The surface that this antibody Fv covered on its target, a PPC domain-containing protein from Bilateria, was made up of several strands, the loops beside them and a short stretch of helix. It mixed charged side chains with exposed hydrophobic ones. All structures and changes in binding described here came from computational prediction, and none was measured in the laboratory.

Target sequence: MAESALKVFPMRLTPGMELRTSLQDFVREKGLKAPFVMTCCGSVTKITLRFAQKPDGGINDIKTFNEHFEITSLVGTFSSELLEGCECHLHITLGRADGSTLSGHLVGDAIIFTTAEVVLGECTDAVFTREFDEATGFDELVVKPRKD

Starting design: VH: EVQLVESGGGLVQPGGSLRLSCAASGFTFRKYAMNWVRQAPGKGLEWVGEIKPRTKKLTTHYAESVKGRFTISRDDSKNSLYLQMNSLKTEDTAVYYCARVVSDGSDAEYNKLGFDPWGQGTTVTVSS VL: DIVMTQTPLSLSVTPGQPASISCKSSQSLLNEIGITDLNWVLQKPGQSPQRLIYEVSKRASGVPDRFSGSGSGTDFTLKISRVEAEDVGVYYCMQLLELTTFGQGTKLEIK

Computed backbone of the complex, before any changes:
């Protein structure tokens, strides 16, 4: 699959909404098959991140932060599933009050402070699935052509 | 529809063995952790054990009461979960249910949303 | 092992009246990412168990809004605002934080 047309979906999340599940709900509601985050900016009062795997292969650190952050980047993809869940793979970069940054794999709660302004893109000629990859030992993105 | 169907229950003598099966349909079986739960006659629910998906190395855990005697396995190509029960005792007499752990994303280890569905159950009777 | 303790073990309720079931865990059920792994399961007479409440207070699909869950840390409550005949059965609290354990069950009957 070398190319696809693009359709875009702009939206706003409001205070108290949870970022990850709100996007999953939108993807599910619209029946999107190959969605990705084109842009997201805003702010959160709570964030939970999984950090990079340590060199020794130990368990990745997961930490919850209860403080205000600026959302400076959110990237990732969603896959389509039959009856349940919309699998997502999202990474986020945040700015703290002192200007320092914090980033990682977005897990758990990310609670909107004032707003998140989001544009989702969808590859209208593709389907995103996640299938077991023998080389990595994980479920990895598989891009398939879409049948009209 | 999401469905689990247990089979393989029956009457067995103490010290005997039995193998239970749980057939899954309507969902991507290989992505979910699976559990066995039993219920002795007139008693409450008792967790028996779990098996995690291949992405979590098929790790198993067991209740202390069955450890060393029961083995949980799965065959993702057949959408099937198994419980091998050895050295059976009269206190193992129960209805055995399989159950799926619900998740709403790739972080099933941390976003466990309970057991759904549950199977219909299969009865194991251990009696002389 | 995390011990789950339910009270009462039996309830007899007039139709239309409220019911309340308590569940206490031997340790906090709050996980590393701030989610409390407390669930409620209903087993109706002659049926398999079914998911009722997850994450303390979230209703499973198809569960009427007369069912509500609350609590935090080690103390949890399931409430039914107006009991109906179809609500009879045994209610279990269940933790998923460390392995899985169930409460003893609370039998709800109509009087």
């Amino acid at each position: 699959m070398a190319e696809s047309a693009l359709k875009v979906f702009p939206m706003r999340l409001t205070p108290g909404m949870e970022l990850r599940t709100s996007l999953q709900d939108f993807v599910r509601e619209k029946g999107l098959k190959a969605p990705f985050v084109m842009t997201c900016c805003g702010s959160v009062t709570k964030i939970t991140l999984r950090f990079a795997q340590k060199p020794d292969g130990g368990i990745n650190d997961i930490k919850t932060f209860n403080e205000h952050f600026e959302i400076t980047s959110l990237v990732g993809t969603f896959s389509s599933e039959l009856l349940e869940g919309c699998e997502c793979h999202l990474h986020i970069t945040l700015g703290r009050a002192d200007g320092s940054t914090l980033s990682g794999h977005l897990v758990g709660d990310a609670i909107i402070f004032t707003t998140a302004e989001v544009v989702l893109g969808e590859c209208t000629d593709a389907v995103f699935t996640r299938e077991f990859d023998e080389a990595t030992g994980f479920d990895e993105l598989v891009v398939k052509p879409r049948k009209d | 529809e999401v469905q689990l169907v247990e089979s393989g229950g029956g009457l067995v003598q103490p010290g005997g063995s039995l193998r239970l099966s749980c057939a899954a349909s309507g969902f991507t079986f290989r992505k979910y952790a699976m559990n066995w739960v039993r219920q002795a006659p007139g008693k409450g629910l008792e967790w028996v054990g779990e098996i995690k998906p291949r992405t979590k190395k098929l790790t198993t855990h067991y209740a202390e009461s069955v450890k060393g005697r029961f083995t949980i396995s799965r065959d993702d190509s057949k959408n099937s979960l198994y419980l091998q029960m050895n050295s059976l005792k009269t206190e193992d007499t129960a209805v055995y249910y399989c159950a799926r752990v619900v998740s709403d994303g790739s972080d099933a280890e941390y976003n466990k949303l309970g057991f759904d569905p549950w199977g219909q159950g299969t009865t194991v009777t251990v009696s002389s | 092992d995390i011990v789950m303790t339910q009270t009462p073990l039996s309830l007899s309720v007039t139709p239309g009246q409220p019911a309340s079931i308590s569940c206490k865990s031997s340790q906090s059920l709050l996980n590393e990412i701030g989610i409390t792994d407390l669930n409620w399961v209903l087993q109706k007479p002659g049926q398999s168990p079914q998911r009722l409440i997850y994450e303390v207070s979230k209703r499973a699909s198809g569960v009427p809004d007369r069912f509500s869950g609350s609590g935090s840390g080690t103390d949890f409550t399931l409430k039914i605002s107006r009991v109906e005949a179809e609500d009879v059965g045994v209610y279990y609290c269940m933790q998923l934080l460390e392995l899985t354990t169930f409460g003893q069950g609370t039998k709800l009957e109509i009087k």

Binder residues are marked HC (heavy chain) or LC (light chain), and unmarked residues belong to the target. Numbering is sequential along each chain. Each trial altered the reference, meaning the best design up to that point.

Trial 1 made the change HC K31Y in CDR-H1. Of the starting design and this variant, the better predicted binder was the starting design, by a wide margin. The lysine had formed salt bridges with Glu81 and Glu87 and a hydrogen bond to the backbone of Arg130. The variant could not be placed reliably on the target, so its contacts were unknown, but removing a positive charge from this acidic patch was a likely cause.

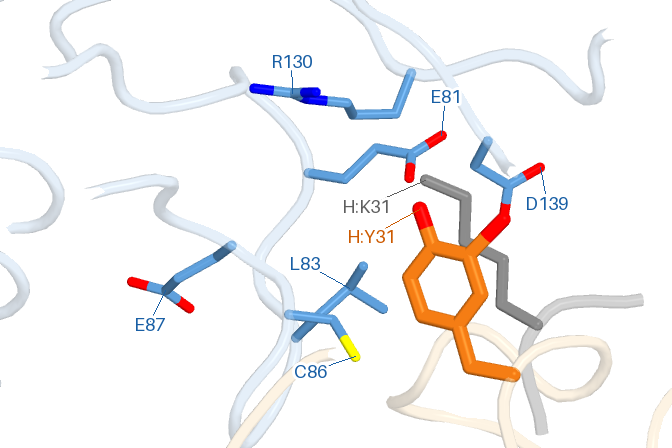
HC K31Y is shown with Glu81, Glu87, Arg130 and Asp139, with the old side chain in gray, the new one in orange and target residues in blue. The close-ups each come from a single predicted structure, whose polar contacts are dashed; only those that persist from model to model count as bonds in the text.

Trial 2 introduced LC G34E in CDR-L1, and predicted affinity improved. Glycine had only grazed Thr64, whereas glutamate packed against it, although HC Lys31 lost its packing on Glu87. The new side chain formed no salt bridge, which suggested that the benefit came from filling space beside the threonine. This variant became the reference.

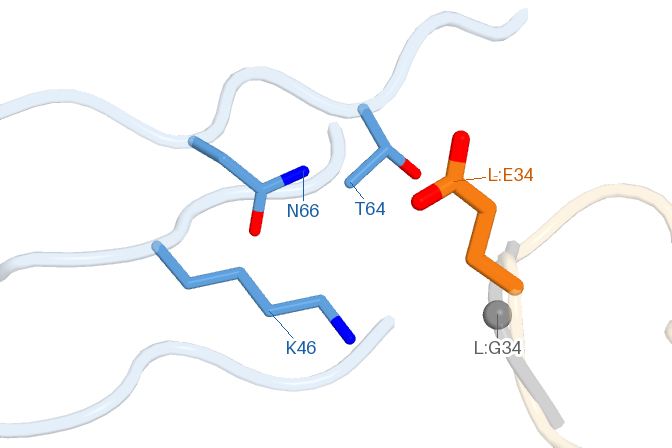
LC G34E is shown with Lys46, Thr64 and Asn66.

In trial 3, LC E34W left the modelled hold on the target far looser than that of the reference. Glutamate had rested against Thr64, but tryptophan gave no dependable binding arrangement. The indole ring may have been too bulky for the site, and glutamate was retained.

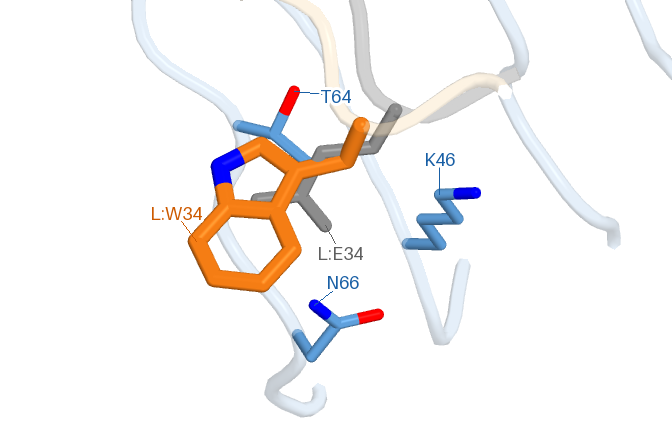
LC E34W is shown with Lys46, Thr64 and Asn66.

Trial 4 tested HC Y110W in CDR-H3, and neither variant nor reference was clearly the better predicted binder. Both rings lay against Ile62. Tyrosine apparently already supplied the hydrophobic surface that this contact could use, and it stayed.

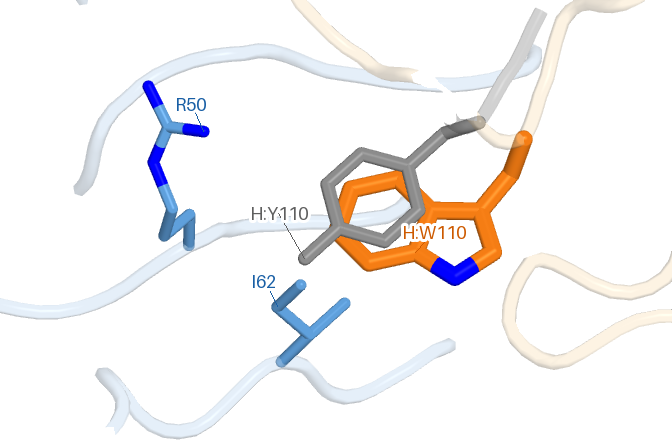
HC Y110W is shown with Arg50 and Ile62.

With HC T55L in CDR-H2, the change in trial 5, predicted affinity was compromised. Threonine had fitted against Phe132, Phe138 and Asp139, whereas leucine kept only Phe138. Elsewhere, HC Lys31 lost contacts with Glu81 and Asp139, and HC Tyr32 with Leu82, while HC Arg100 gained a salt bridge to Glu84 and LC Glu34 a hydrogen bond to Asn66. The short, branched threonine probably fitted this aromatic patch better than the more hydrophobic leucine, and it was kept.

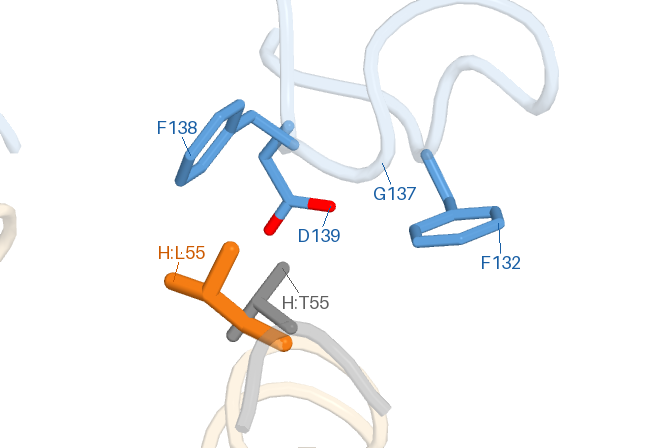
HC T55L is shown with Phe132, Phe138 and Asp139.

In trial 6, HC G105S in CDR-H3 left the computed hold about as it was. Glycine had brushed Gln24, Leu82 and the segment from Cys86 to Cys88. Serine made no persistent contact, although HC Arg100 gained a salt bridge with Glu84. A small side chain seemed tolerable without being useful, and the reference stood.

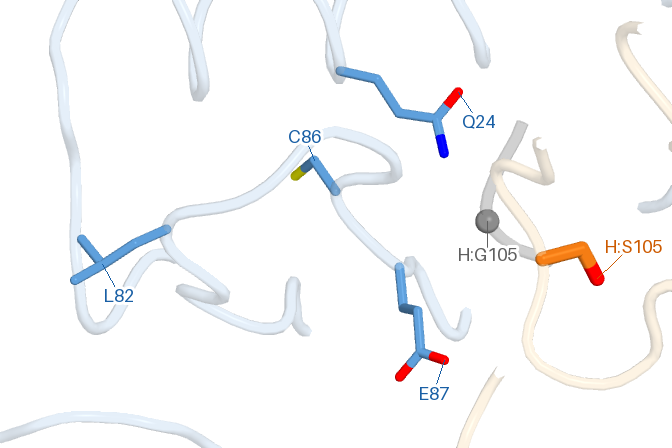
HC G105S is shown with Gln24, Leu82, Cys86 and Glu87.

Trial 7 compared HC R54K in CDR-H2 with the reference, and the prediction favored neither. Like arginine, lysine lay against Phe132 and formed a salt bridge with Glu134. Both residues offer a long aliphatic stem and a positive tip, which probably explained their equivalence. Arginine remained.

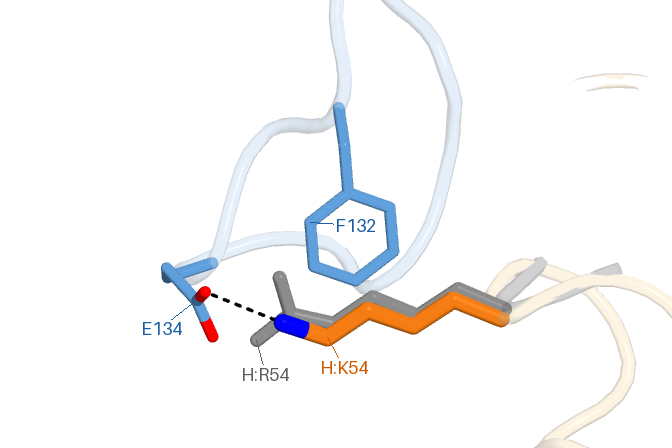
HC R54K is shown with Phe132 and Glu134.

Trial 8 placed LC I35K in CDR-L1, and expected affinity rose. Isoleucine had scarcely reached Asp109, whereas lysine formed a salt bridge with it. The new charge also lay near the similarly charged Arg20, but the attraction apparently outweighed that repulsion. The change was carried forward alongside LC G34E.

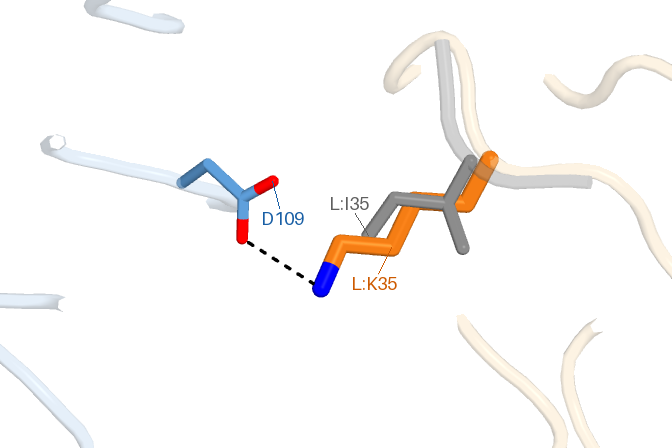
LC I35K is shown with Asp109.

In trial 9, LC I33F in the same loop loosened the predicted hold. Isoleucine had nestled against Thr48, Val107 and Gly108. Phenylalanine kept Val107 and reached Ile62 but gave up the others, suggesting that a flat ring matched this surface less well than a branched aliphatic group. Isoleucine was retained.

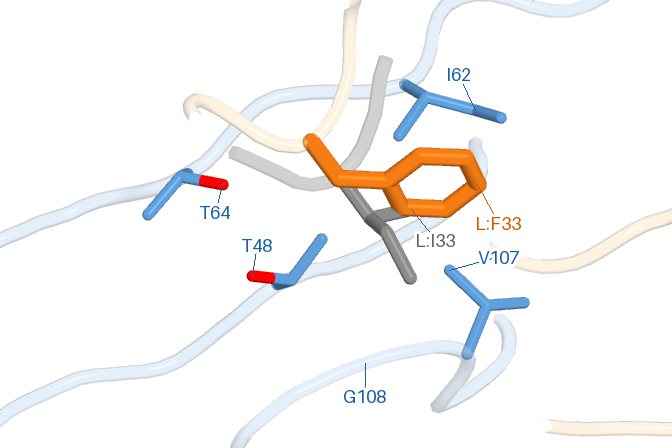
LC I33F is shown with Thr48, Ile62, Val107 and Gly108.

Trial 10 made the change HC R100I in CDR-H3, and of the two designs, the variant was the better predicted binder. Arginine had paired with Glu84 in some earlier models but had no stable target contact in the reference. Isoleucine packed against Leu83, as did HC Val2 and HC Phe27 after the change, and HC Val102 settled against Glu84. A hydrophobic cluster around Leu83 was plausibly worth more than an intermittent salt bridge. This variant became the reference.

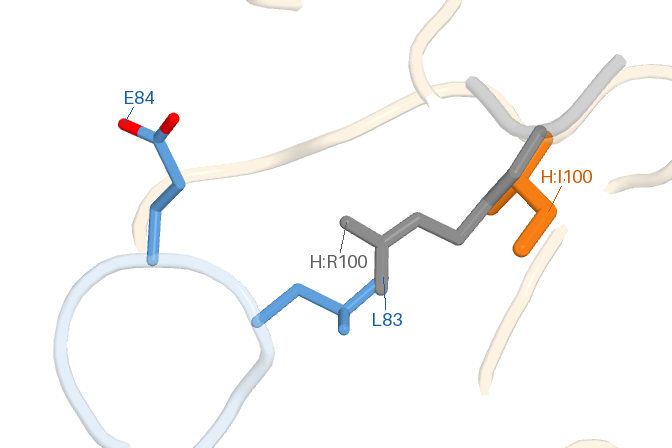
HC R100I is shown with Leu83 and Glu84.

For the framework change LC Y54L in trial 11, computed affinity was essentially unaltered. Neither residue engaged the target consistently. Elsewhere, HC Tyr32 gained packing on Leu82 and LC Ile33 on Val107, while HC Leu113 lost its packing on Glu84. These shifts may have offset one another, and the change was not adopted.

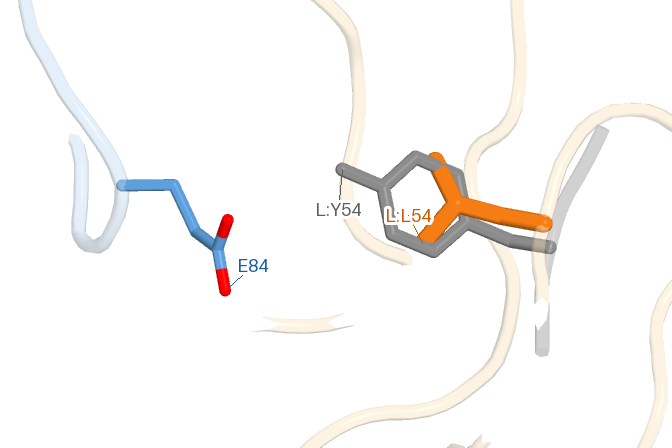
LC Y54L is shown with Glu84.

In trial 12, HC G105K left the modelled grip on the target weaker. In the current reference, glycine formed a backbone-to-backbone hydrogen bond with Cys88, but lysine merely skimmed Leu82. Packing of HC Ser106 on Arg20 and of HC Lys31 on Glu87 was also lost, although LC Glu32 gained contact with Ile62. Since serine had been tolerated earlier, the long, charged side chain probably prevented the loop from approaching closely. Glycine stayed.

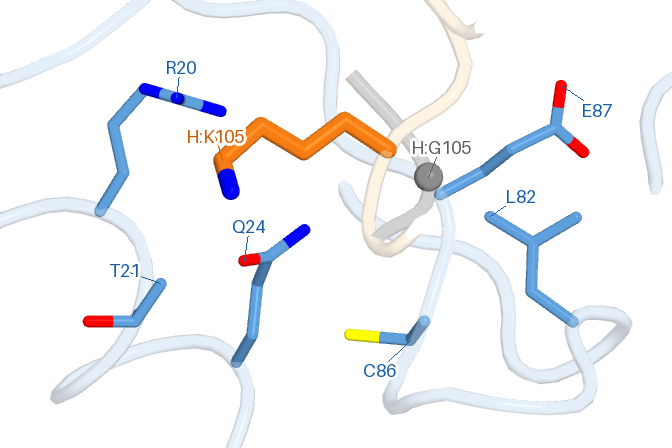
HC G105K is shown with Arg20, Gln24, Leu82, Cys86 and Glu87.

Trial 13 set HC Y32W in CDR-H1 against the reference, and the reference was predicted to bind better. Tyrosine had both packed against Leu83 and hydrogen-bonded to its backbone. Tryptophan touched Leu82 as well as Leu83 but lacked that bond, and neighboring HC Lys31 lost its packing on Glu87. The added hydrophobic contact apparently did not repay these losses, so tyrosine was kept.

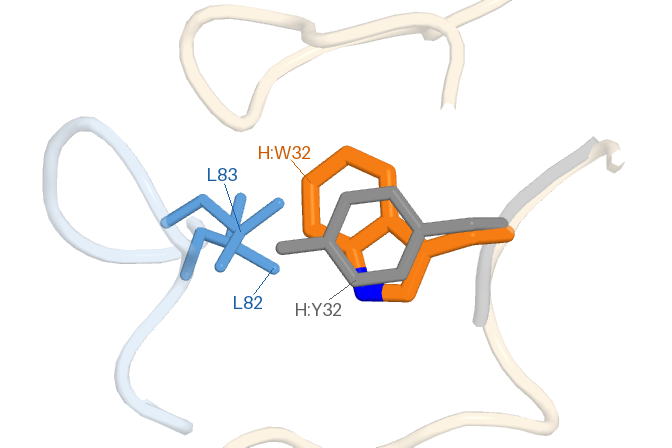
HC Y32W is shown with Leu82 and Leu83.

With LC E34S in trial 14, predicted affinity was about unchanged. Serine preserved the packing on Thr64 and added a hydrogen bond to it. Taken with the glycine and tryptophan results, this implied that the position favored a small or medium side chain touching Thr64, with no need for negative charge. Glutamate remained in the reference.

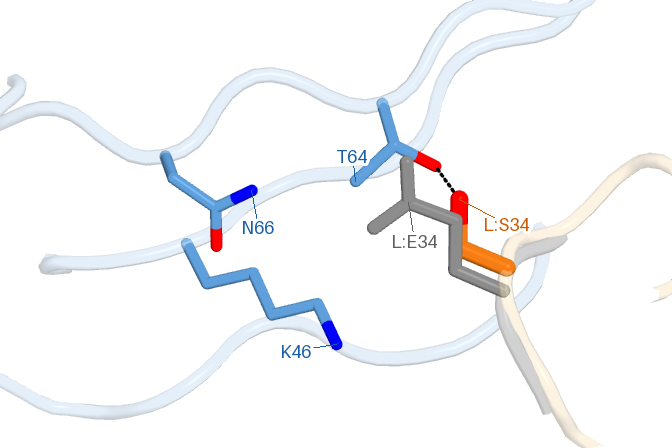
LC E34S is shown with Lys46, Thr64 and Asn66.

In trial 15, LC E32Y in CDR-L1 made the expected hold looser. Glutamate had only lightly touched Ile62 and Thr64, whereas tyrosine packed against Ile62. These contacts did not explain the decline, and the change was set aside.

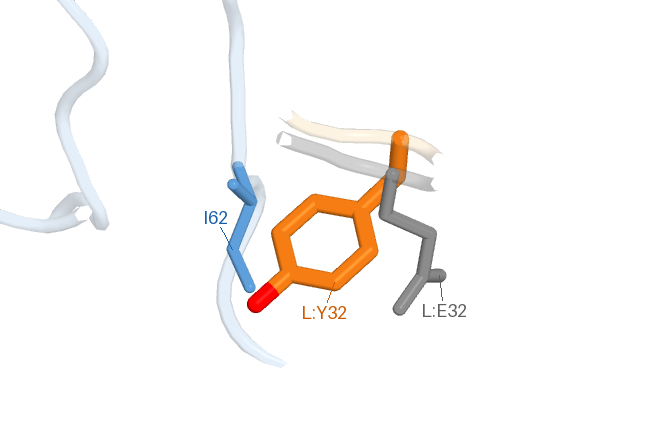
LC E32Y is shown with Ile62.

The best design in the series was that of trial 10, which combined HC R100I with LC G34E/I35K. It ranked far above the starting design in predicted binding, and its interface was modelled with confidence.

Final design: VH: EVQLVESGGGLVQPGGSLRLSCAASGFTFRKYAMNWVRQAPGKGLEWVGEIKPRTKKLTTHYAESVKGRFTISRDDSKNSLYLQMNSLKTEDTAVYYCAIVVSDGSDAEYNKLGFDPWGQGTTVTVSS VL: DIVMTQTPLSLSVTPGQPASISCKSSQSLLNEIEKTDLNWVLQKPGQSPQRLIYEVSKRASGVPDRFSGSGSGTDFTLKISRVEAEDVGVYYCMQLLELTTFGQGTKLEIK

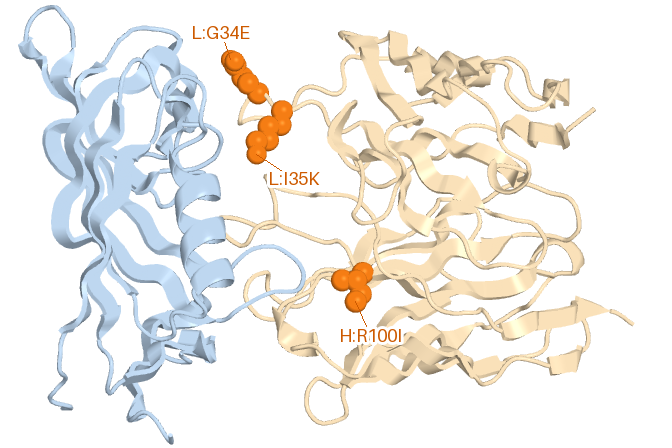
The whole final complex is shown with the target in pale blue, the binder in pale orange and the side chains that differ from the start as orange spheres.

Overall, the predictions favored a binder that met the target's acidic residues with positive charges: HC Lys31 at Glu87 and Asp139, arginine or lysine at HC 54 beside Glu134, and LC Lys35 at Asp109. Salt bridges from HC Arg30 to Asp139, HC Asp104 to Arg20 and HC Asp107 to Arg50 also featured, although those positions were not varied. Around Leu83 the predictions favored hydrophobic packing, including isoleucine at HC 100, together with a hydrogen-bonding tyrosine at HC 32. Compact, branched residues suited HC 55 and LC 33, glycine or serine suited HC 105, glutamate or serine suited LC 34, and either tyrosine or tryptophan served at HC 110. The changes to avoid were aromatic replacements at HC 31 and LC 32 to 34, tryptophan at HC 32, and longer side chains such as leucine at HC 55 or lysine at HC 105. On this surface, predicted binding depended more on matching local charge and shape than on adding bulk.